# Side-chain replacements in an antibody Fv against a MarR family regulator

The target is a MarR family transcriptional regulator from Streptomycetaceae, possibly a single domain of it: MTDTATTNRCHCGCQTAIGYGRTFAAGHDKIAEAAYLAVHHNGSVAELLKSQGYGPDNPVTDAAVEAGAWKKCDHCDYKGAPESIRNHMAKVQKAENTQRESLEKSVRALGGTWDPSRGMQTLRDAGYHPSEKYIREVYRRLADSGLLEKVDEHRAIYFVIEK

The starting binder is an antibody Fv: VH: EVQLVESGGGLVQPGGSLRLSCAASGFDFSKRMIHWVRQAPGKGLEWVASISIKNGFTYYADSVKGRFTISADTSKNTAYLQMNSLRAEDTAVYYCAREEYIETEDYPIGFDYWGQGTLVTVSS VL: DIQMTQSPSSLSASVGDRVTITCRASQDIDEYLAWYQQKPGKAPKLLIYSADTLQSGVPSRFSGSRSGTDFTLTISSLQPEDFATYYCQQNRDYSGQWTFGQGTKVEIK

Modelled complex:
């Protein structure tokens, strides 16, 4: 009987035969990782990261972005691999469209005079957390489209144009 | 070169009147807000009044409402502060200042140019 | 009405020291806070706008920050030319007010 011990085997050391191009049997990468941490870092991811100079003041996630392996959202602190960031950005864009439409609807329905404080409060009441800069941008768009007209050229105060 | 020059300060008795001028040059006067800010001797800065030149809107601190009137003459590139019913506590150096803002963001910056001030003394 | 409260009223520091001046707004003013420097006998000079943005020509040792209605001006390494009085100002344009703090005098020793 010929020994076939030259087949590909799981790198955790369990001797399980695995397919070409694989390194671990399913889930055994996590077993090997835990064993390495137990031997070298007291079972602590924090100790591993510390040994490489990472911690609260030097995050490894920032290093991943710097190295180009991960990306950061342009609008928040979200970081992730390329597919994760693309999915995040699509969700952010959809939420912004809904927020803008909610504000426009309220402006049309309520009429009157609109300053950024009113716009922010209106969106907060609808469950959003807008910045004042965002409200000013929406008001400029609504003025460009003819819904709003600026009261004073040097202040962000608008009124609704009657239809 | 942006320049603001105040004039018209001097000694006046309580209850009297005085008109300050702020002559502007080196920028489009009609596209700015002009502000008056005063500083009593040894004291801090106090905003007094503002005018949106193009639209003519005016704003006043509570301490001067009903007594002071801000105006502008765009043909002379000059803002004015008419001060009536003057009191001892109106004694101050009066500065005029230009407000800068980012037009594409509809966004105020701050008072980026100031005159050198004119002294108003209200004393018996 | 919006009130701006600065602290401290005055301070003394040595060249090279880190200096911190704080300003508190009585209500929300978002990021619309400016910092000014005034030297004796001179008009004020704009240093910082939008709470944290340096005006052109201002040395990088000056910085600003915001936490809610609390605003901070920091001079990272005080220089002899930084002897002056510093003022914060809220300039939220649609408030109709342009309110200054009472000032902080910085003396170099």
């Amino acid at each position: 009987m010929t020994d076939t011990a030259t087949t590909n085997r799981c790198h955790c050391g369990c001797q399980t035969a695995i397919g070409y191009g694989r390194t671990f049997a399913a889930g055994h990468d996590k077993i090997a990782e835990a064993a390495y941490l137990a031997v070298h870092h007291n079972g602590s991811v924090a100790e591993l990261l510390k040994s490489q100079g990472y911690g609260p003041d030097n995050p490894v996630t920032d290093a991943a972005v710097e190295a180009g392996a991960w990306k950061k959202c342009d609008h928040c602190d979200y970081k992730g691999a390329p597919e994760s960031i693309r999915n995040h950005m699509a969700k952010v864009q959809k939420a912004e469209n809904t927020q803008r439409e909610s504000l426009e609807k309220s402006v049309r329905a309520l009429g009157g005079t609109w300053d950024p404080s009113r716009g922010m409060q209106t969106l907060r009441d609808a469950g959003y957390h807008p910045s004042e800069k965002y409200i000013r941008e929406v008001y400029r768009r609504l003025a460009d489209s003819g819904l709003l007209e600026k009261v004073d050229e040097h202040r962000a105060i608008y009124f609704v144009i009657e239809k | 070169e942006v320049q603001l020059v105040e004039s018209g300060g001097g000694l006046v008795q309580p209850g009297g009147s005085l008109r300050l001028s702020c002559a502007a040059s080196g920028f489009d006067f009609s596209k700015r807000m002009i502000h008056w800010v005063r500083q009593a001797p040894g004291k801090g800065l106090e905003w007094v009044a503002s005018i949106s030149i193009k639209n003519g809107f005016t704003y006043y601190a509570d301490s001067v409402k009903g007594r002071f009137t801000i105006s502008a003459d765009t043909s002379k590139n000059t803002a004015y502060l008419q001060m009536n019913s003057l009191r001892a506590e109106d004694t101050a150096v009066y500065y005029c200042a230009r407000e800068e803002y980012i037009e594409t963001e509809d966004y105020p910056i701050g008072f980026d140019y100031w005159g050198q001030g004119t002294l108003v003394t209200v004393s018996s | 009405d919006i009130q701006m409260t600065q602290s401290p009223s005055s301070l003394s520091a040595s060249v090279g020291d880190r200096v911190t001046i704080t300003c508190r707004a009585s209500q929300d003013i978002d990021e619309y806070l400016a910092w000014y420097q005034q030297k004796p006998g001179k008009a004020p000079k704009l240093l910082i706008y939008s709470a944290d943005t340096l005006q052109s020509g201002v040395p990088s040792r000056f910085s600003g920050s915001r936490s809610g209605t609390d605003f901070t001006l920091t001079i990272s390494s005080l220089q002899p030319e930084d002897f002056a009085t510093y003022y914060c100002q809220q300039n939220r344009d649609y408030s109709g007010q342009w309110t200054f703090g009472q000032g902080t005098k910085v003396e170099i020793k």

The site combines a loop, Val151 to Ile157, with the flanking strand residues Lys150 and Tyr158 and a helical surface that includes Ser117, Met120, Glu132, Lys133, Arg136 and Arg140. Binder residues are labelled heavy or light, and unlabelled residues belong to the target. Numbering is sequential along each chain and follows no antibody scheme.

All structures are models, and every binding outcome is a prediction drawn from them, not a measurement. Each step makes one replacement in the incumbent, the best design so far, and is compared with it.

## Contacts along the target loop

Step 1 makes heavy Met33Arg in CDR-H1, where methionine packs against His154. The replacement leaves the binder's predicted hold on the target far looser. No reliable pose emerges, but a long cationic side chain is probably a poor substitute for flexible, nonpolar packing against the imidazole.

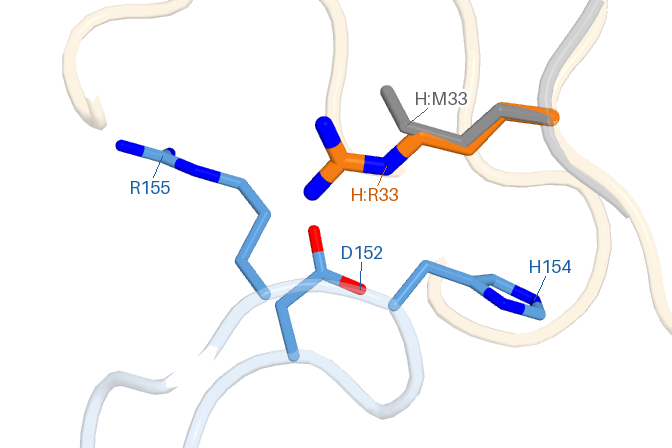
Heavy Met33Arg laid onto the incumbent's pose near Asp152, His154 and Arg155, with the old side chain gray, the new one orange and target residues blue. Throughout, dashed lines are the polar contacts of just the one model drawn; a bond that most other predictions lack is treated as absent in the text.

Step 2 makes light Tyr94Lys in CDR-L3. The tyrosine lies against Asp115, Pro116, Ser117, Glu132 and Ile157, donates a hydrogen bond to Glu132, and bonds to Arg155 through its backbone. Should the binder carry lysine here, its predicted affinity falls sharply. The variant cannot be placed with confidence. Nearby acids might seem to invite lysine, but it presumably cannot replace the ring's broad packing surface.

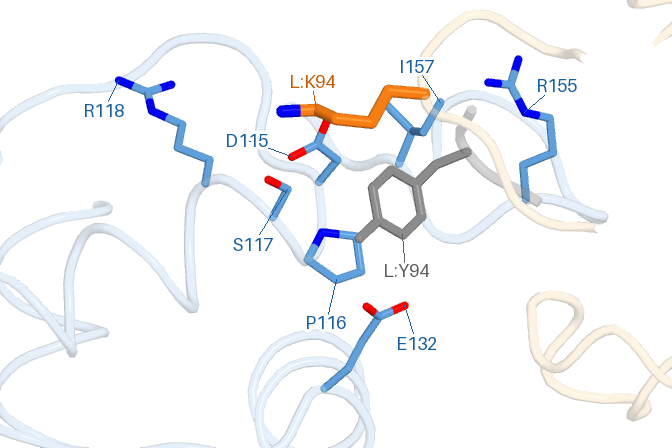
Light Tyr94Lys laid onto the incumbent's pose among Asp115, Pro116, Ser117, Glu132 and Ile157.

Step 3 makes heavy Asn55Ser in CDR-H2, where asparagine hydrogen-bonds to the backbone of Glu153. This replacement favors binding in the model and is carried forward. Heavy Ser55 bonds to Glu153 through both its backbone and its hydroxyl, although heavy Lys54 stops packing on that residue. A short polar side chain probably fits this acidic stretch more closely.

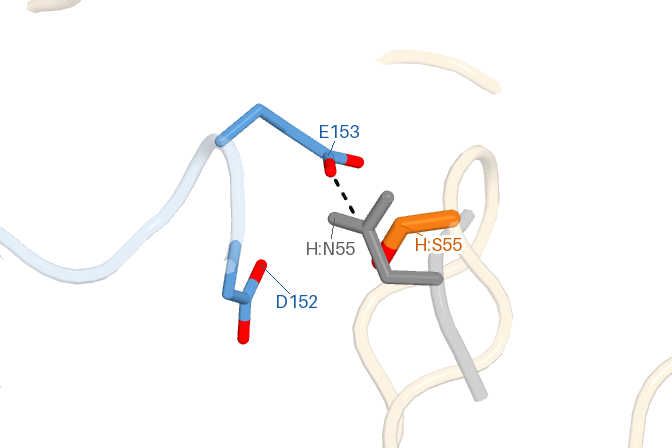
Heavy Asn55Ser beside Asp152 and Glu153.

Step 4 makes heavy Arg32Gln in CDR-H1, at a residue that only grazes His154. Following the replacement, the binder is expected to bind less tightly. Glutamine is equally peripheral. Heavy Lys54 regains its packing on Glu153, but heavy Thr104 loses a backbone hydrogen bond to Arg140 and heavy Glu105 loses its salt bridge there, suggesting an indirect effect on CDR-H3.

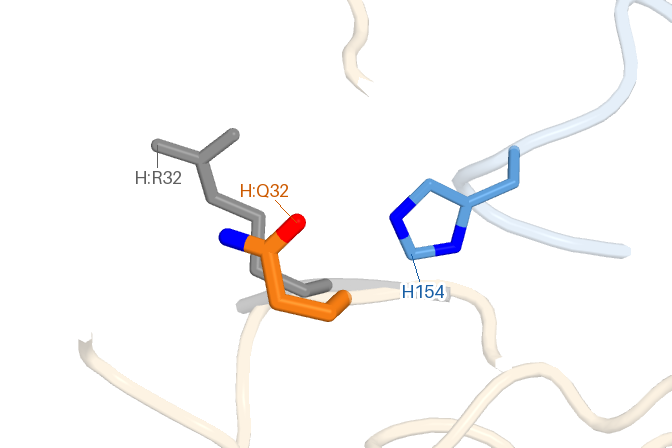
Heavy Arg32Gln near His154.

Step 5 makes light Asp93Glu in CDR-L3. The aspartate forms a salt bridge with Arg136, packs on Arg155 with a backbone hydrogen bond, and bonds to the backbone of Ala156. The modelled interaction with the target suffers greatly, and no dependable pose is obtained. Because the charge is conserved, length is the likely problem: an extra methylene would displace a carboxylate that links helix and loop.

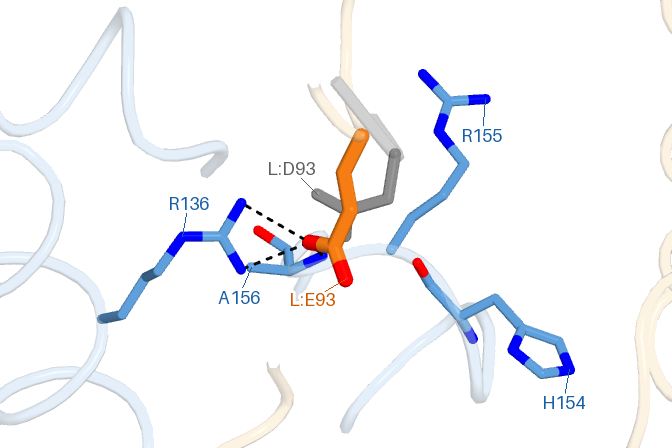
Light Asp93Glu with Arg136, Arg155 and Ala156.

Step 6 makes heavy Tyr101Gly in CDR-H3, removing a ring that packs on His154. Carrying glycine, the binder is predicted to attach less firmly. The position keeps no stable contact, and heavy Ser52 and heavy Ile102 pack on His154 instead. Heavy Thr104 and heavy Glu105 each lose a bond to Arg140, and heavy Asp106 loses its bond to Tyr158. The tyrosine probably both covers the histidine and steadies CDR-H3.

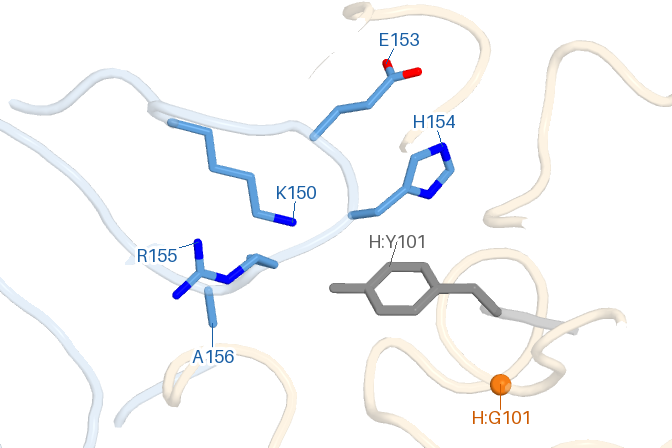
Heavy Tyr101Gly beside His154 and its neighbors Glu153, Arg155 and Ala156.

## The charged surface and the His154 margin

Step 7 makes light Arg92His in CDR-L3, where arginine forms a salt bridge with Glu132. The replacement leaves the computed hold on the target looser. Histidine packs on Glu132 and hydrogen-bonds to it, but a largely neutral ring probably offers less than the ion pair. Light Tyr32 also stops packing on Glu132, and the same two bonds to Arg140 disappear.

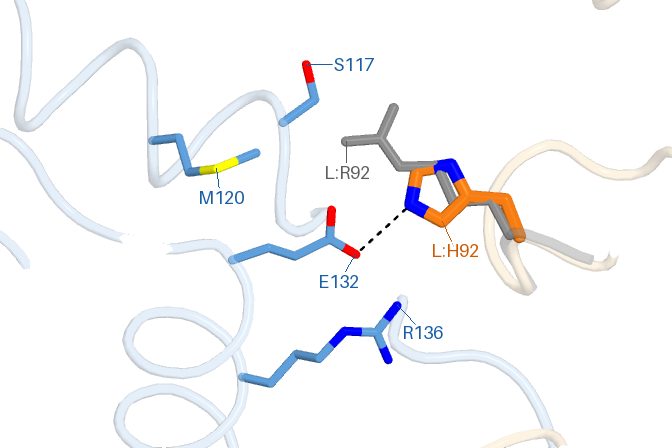
Light Arg92His with Ser117, Met120, Glu132 and Arg136.

Step 8 makes heavy Asp106Tyr in CDR-H3. The aspartate pairs with Lys150, hydrogen-bonds to Tyr158, packs on Arg140 and bonds to Arg136 through its backbone. Should the binder carry tyrosine here, its expected affinity drops. The backbone bond survives and the ring packs on Lys150, but the salt bridge and the Tyr158 bond are gone. Among other shifts, heavy Ser55 loses both bonds to Glu153. This basic patch appears to prefer a compact anion to aromatic bulk.

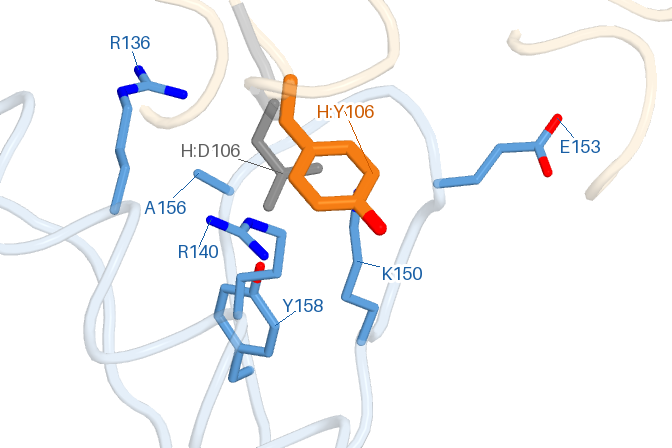
Heavy Asp106Tyr among Arg136, Arg140, Lys150 and Tyr158.

Step 9 makes heavy Met33Lys, again changing the side chain that packs on His154. This replacement strongly disfavors predicted binding and yields no trustworthy pose. Lysine resembles methionine in shape more than arginine does, so positive charge is the likelier shared liability.

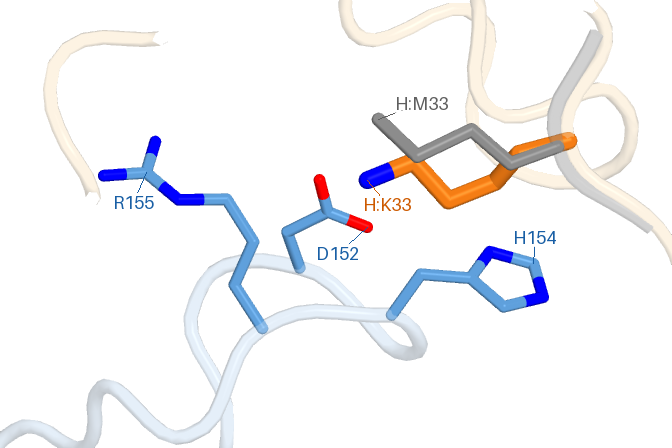
Heavy Met33Lys laid onto the incumbent's pose near Asp152, His154 and Arg155.

Step 10 makes heavy Arg32His, where arginine brushes His154. Following the replacement, the binder is predicted to bind about as tightly as the incumbent, which is retained. The marginal contact persists, while heavy Glu105 loses its salt bridge to Arg140. Neither that bridge nor a fixed positive charge at heavy position 32 seems essential.

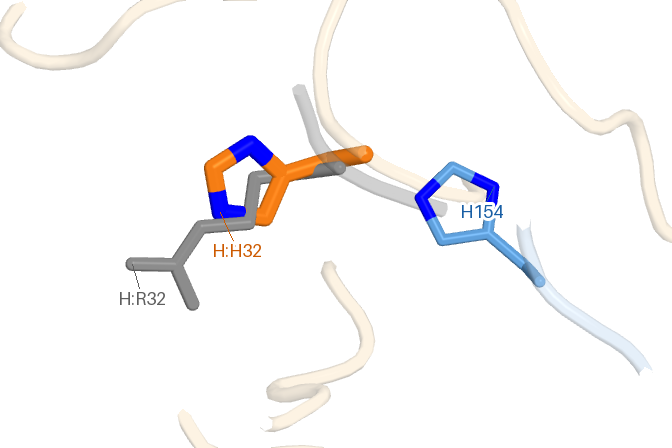
Heavy Arg32His near His154.

Step 11 makes light Arg92Lys, exchanging the salt-bridge partner of Glu132 for another cation. The computed interaction suffers. Lysine does not pair with Glu132 and merely skims Ser117. Light Tyr32 gains a hydrogen bond to Glu132, but heavy Thr104, heavy Asp106 and light Asp30 each lose a contact. Taken with the histidine variant, this suggests that arginine's reach and guanidinium geometry matter beyond charge alone.

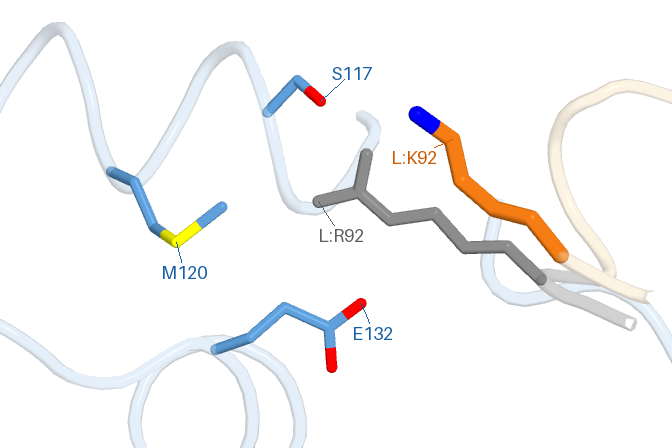
Light Arg92Lys with Ser117, Met120 and Glu132.

## The CDR-L1 and CDR-H1 edges

Step 12 makes light Asp30Tyr in CDR-L1, where aspartate lies against the like-charged Glu132. Carrying tyrosine, the binder is expected to attach more firmly, and this variant becomes the incumbent. The ring packs on Met120 and Glu132, probably trading repulsion for nonpolar contact, and light Tyr32 gains a hydrogen bond to Glu132. The gain comes even though light Glu31 now sits near Glu132, light Arg92 loses its salt bridge, and two bonds to Arg140 are lost.

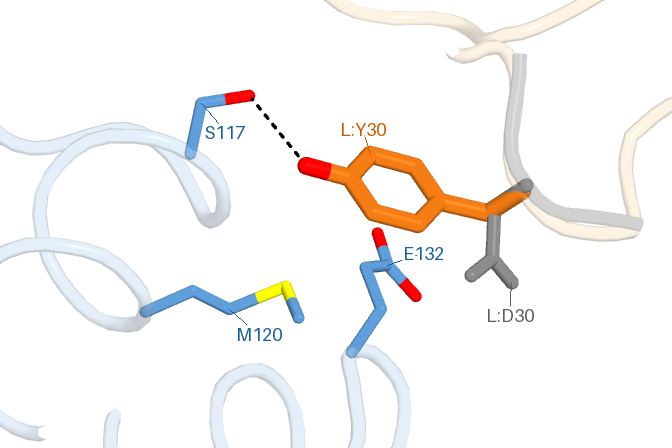
Light Asp30Tyr with Ser117, Met120 and Glu132.

Step 13 makes heavy Met33Arg in the new incumbent, where methionine still packs on His154. The replacement leaves the modelled hold much looser, again without a credible pose. The apparent intolerance of a cation here persists in this background.

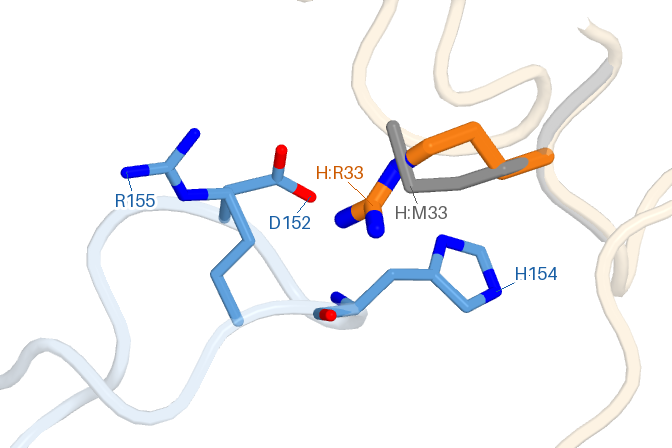
Heavy Met33Arg laid onto the updated incumbent's pose near Asp152, His154 and Arg155.

Step 14 makes heavy Lys31Gln in CDR-H1, at a residue with only glancing contact to His154. Should the binder carry glutamine here, its predicted affinity declines. The contacts are unchanged and do not explain the result.

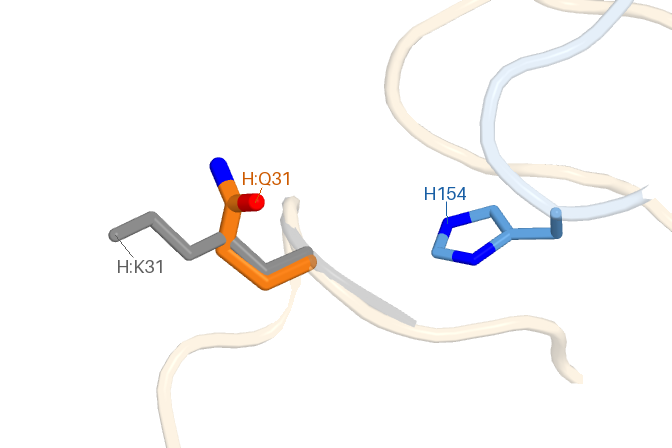
Heavy Lys31Gln near His154.

Step 15 makes heavy Arg32Ser at the neighboring position, also on the fringe of His154. This replacement strongly disfavors binding in the model. The contacts again offer no explanation. With histidine tolerated, glutamine detrimental and serine more so, a bulky, planar side chain may help support the binder's own loops.

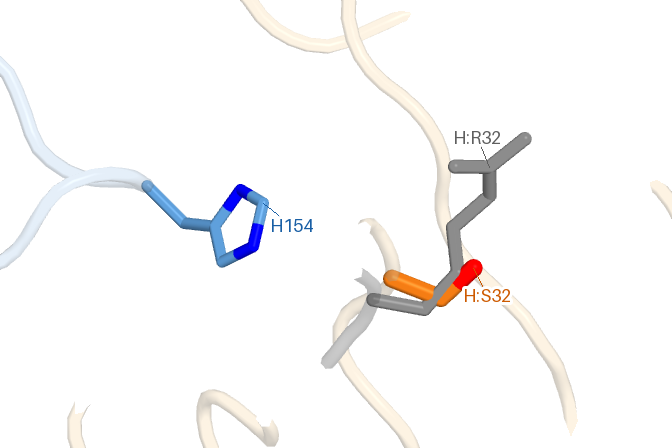
Heavy Arg32Ser near His154.

Step 16 makes light Tyr32Trp in CDR-L1, where tyrosine packs on and hydrogen-bonds to both Glu132 and Arg136. Following the replacement, the binder is predicted to bind more tightly, and the change is kept. Tryptophan gives up the bond to Arg136, retains the other contacts and adds packing on Lys133. The larger indole probably covers more of the aliphatic stems of these charged residues.

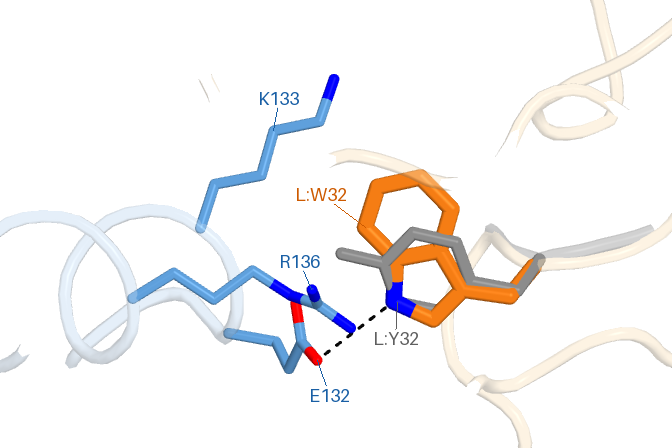
Light Tyr32Trp against Glu132, Lys133 and Arg136.

## The resulting interface

The best design carries heavy Asn55Ser and light Asp30Tyr/Tyr32Trp: VH: EVQLVESGGGLVQPGGSLRLSCAASGFDFSKRMIHWVRQAPGKGLEWVASISIKSGFTYYADSVKGRFTISADTSKNTAYLQMNSLRAEDTAVYYCAREEYIETEDYPIGFDYWGQGTLVTVSS VL: DIQMTQSPSSLSASVGDRVTITCRASQDIYEWLAWYQQKPGKAPKLLIYSADTLQSGVPSRFSGSRSGTDFTLTISSLQPEDFATYYCQQNRDYSGQWTFGQGTKVEIK

Its predicted binding is far better than that of the starting Fv, and its interface is modelled with moderate confidence. In this model heavy Ser55 bonds to Asp152 instead of Glu153, light Tyr30 bonds to Ser117, light Glu31 pairs with Lys133, and heavy Tyr107 packs on Lys133 and Arg136.

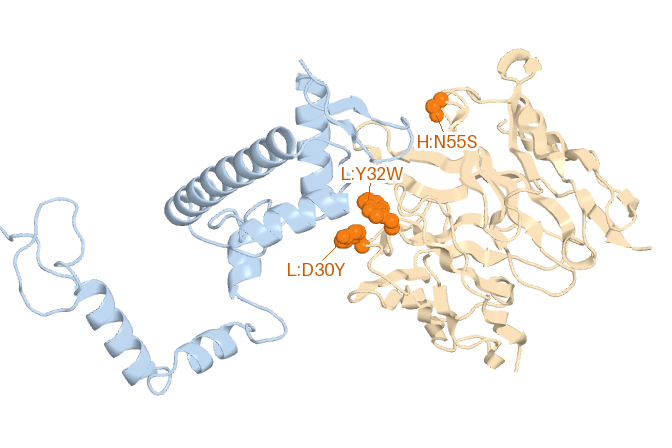
The final complex, with the target pale blue, the binder pale orange and side chains that differ from the start shown as orange spheres.

On the helical surface, the predictions favor aromatic side chains: light Tyr30 against Met120 and Glu132, light Trp32 across Glu132, Lys133 and Arg136, and light Tyr94 against Pro116 and Ile157. They favor short acids at light Asp93 and heavy Asp106, paired with Arg136 and Lys150 respectively. Along the target loop, they favor uncharged packing on His154 from heavy Met33 and heavy Tyr101, and a small hydroxyl at heavy Ser55. Heavy Ser52, Phe57 and Tyr59 also contact this loop but remain untested.

The predictions argue against cations at heavy 33, lysine at light 94, a longer acid at light 93, glycine at heavy 101, tyrosine at heavy 106 and an acid at light 30 beside Glu132. They also favor keeping light Arg92, heavy Lys31 and arginine or histidine at heavy 32, even though these residues make little direct contact in the final model.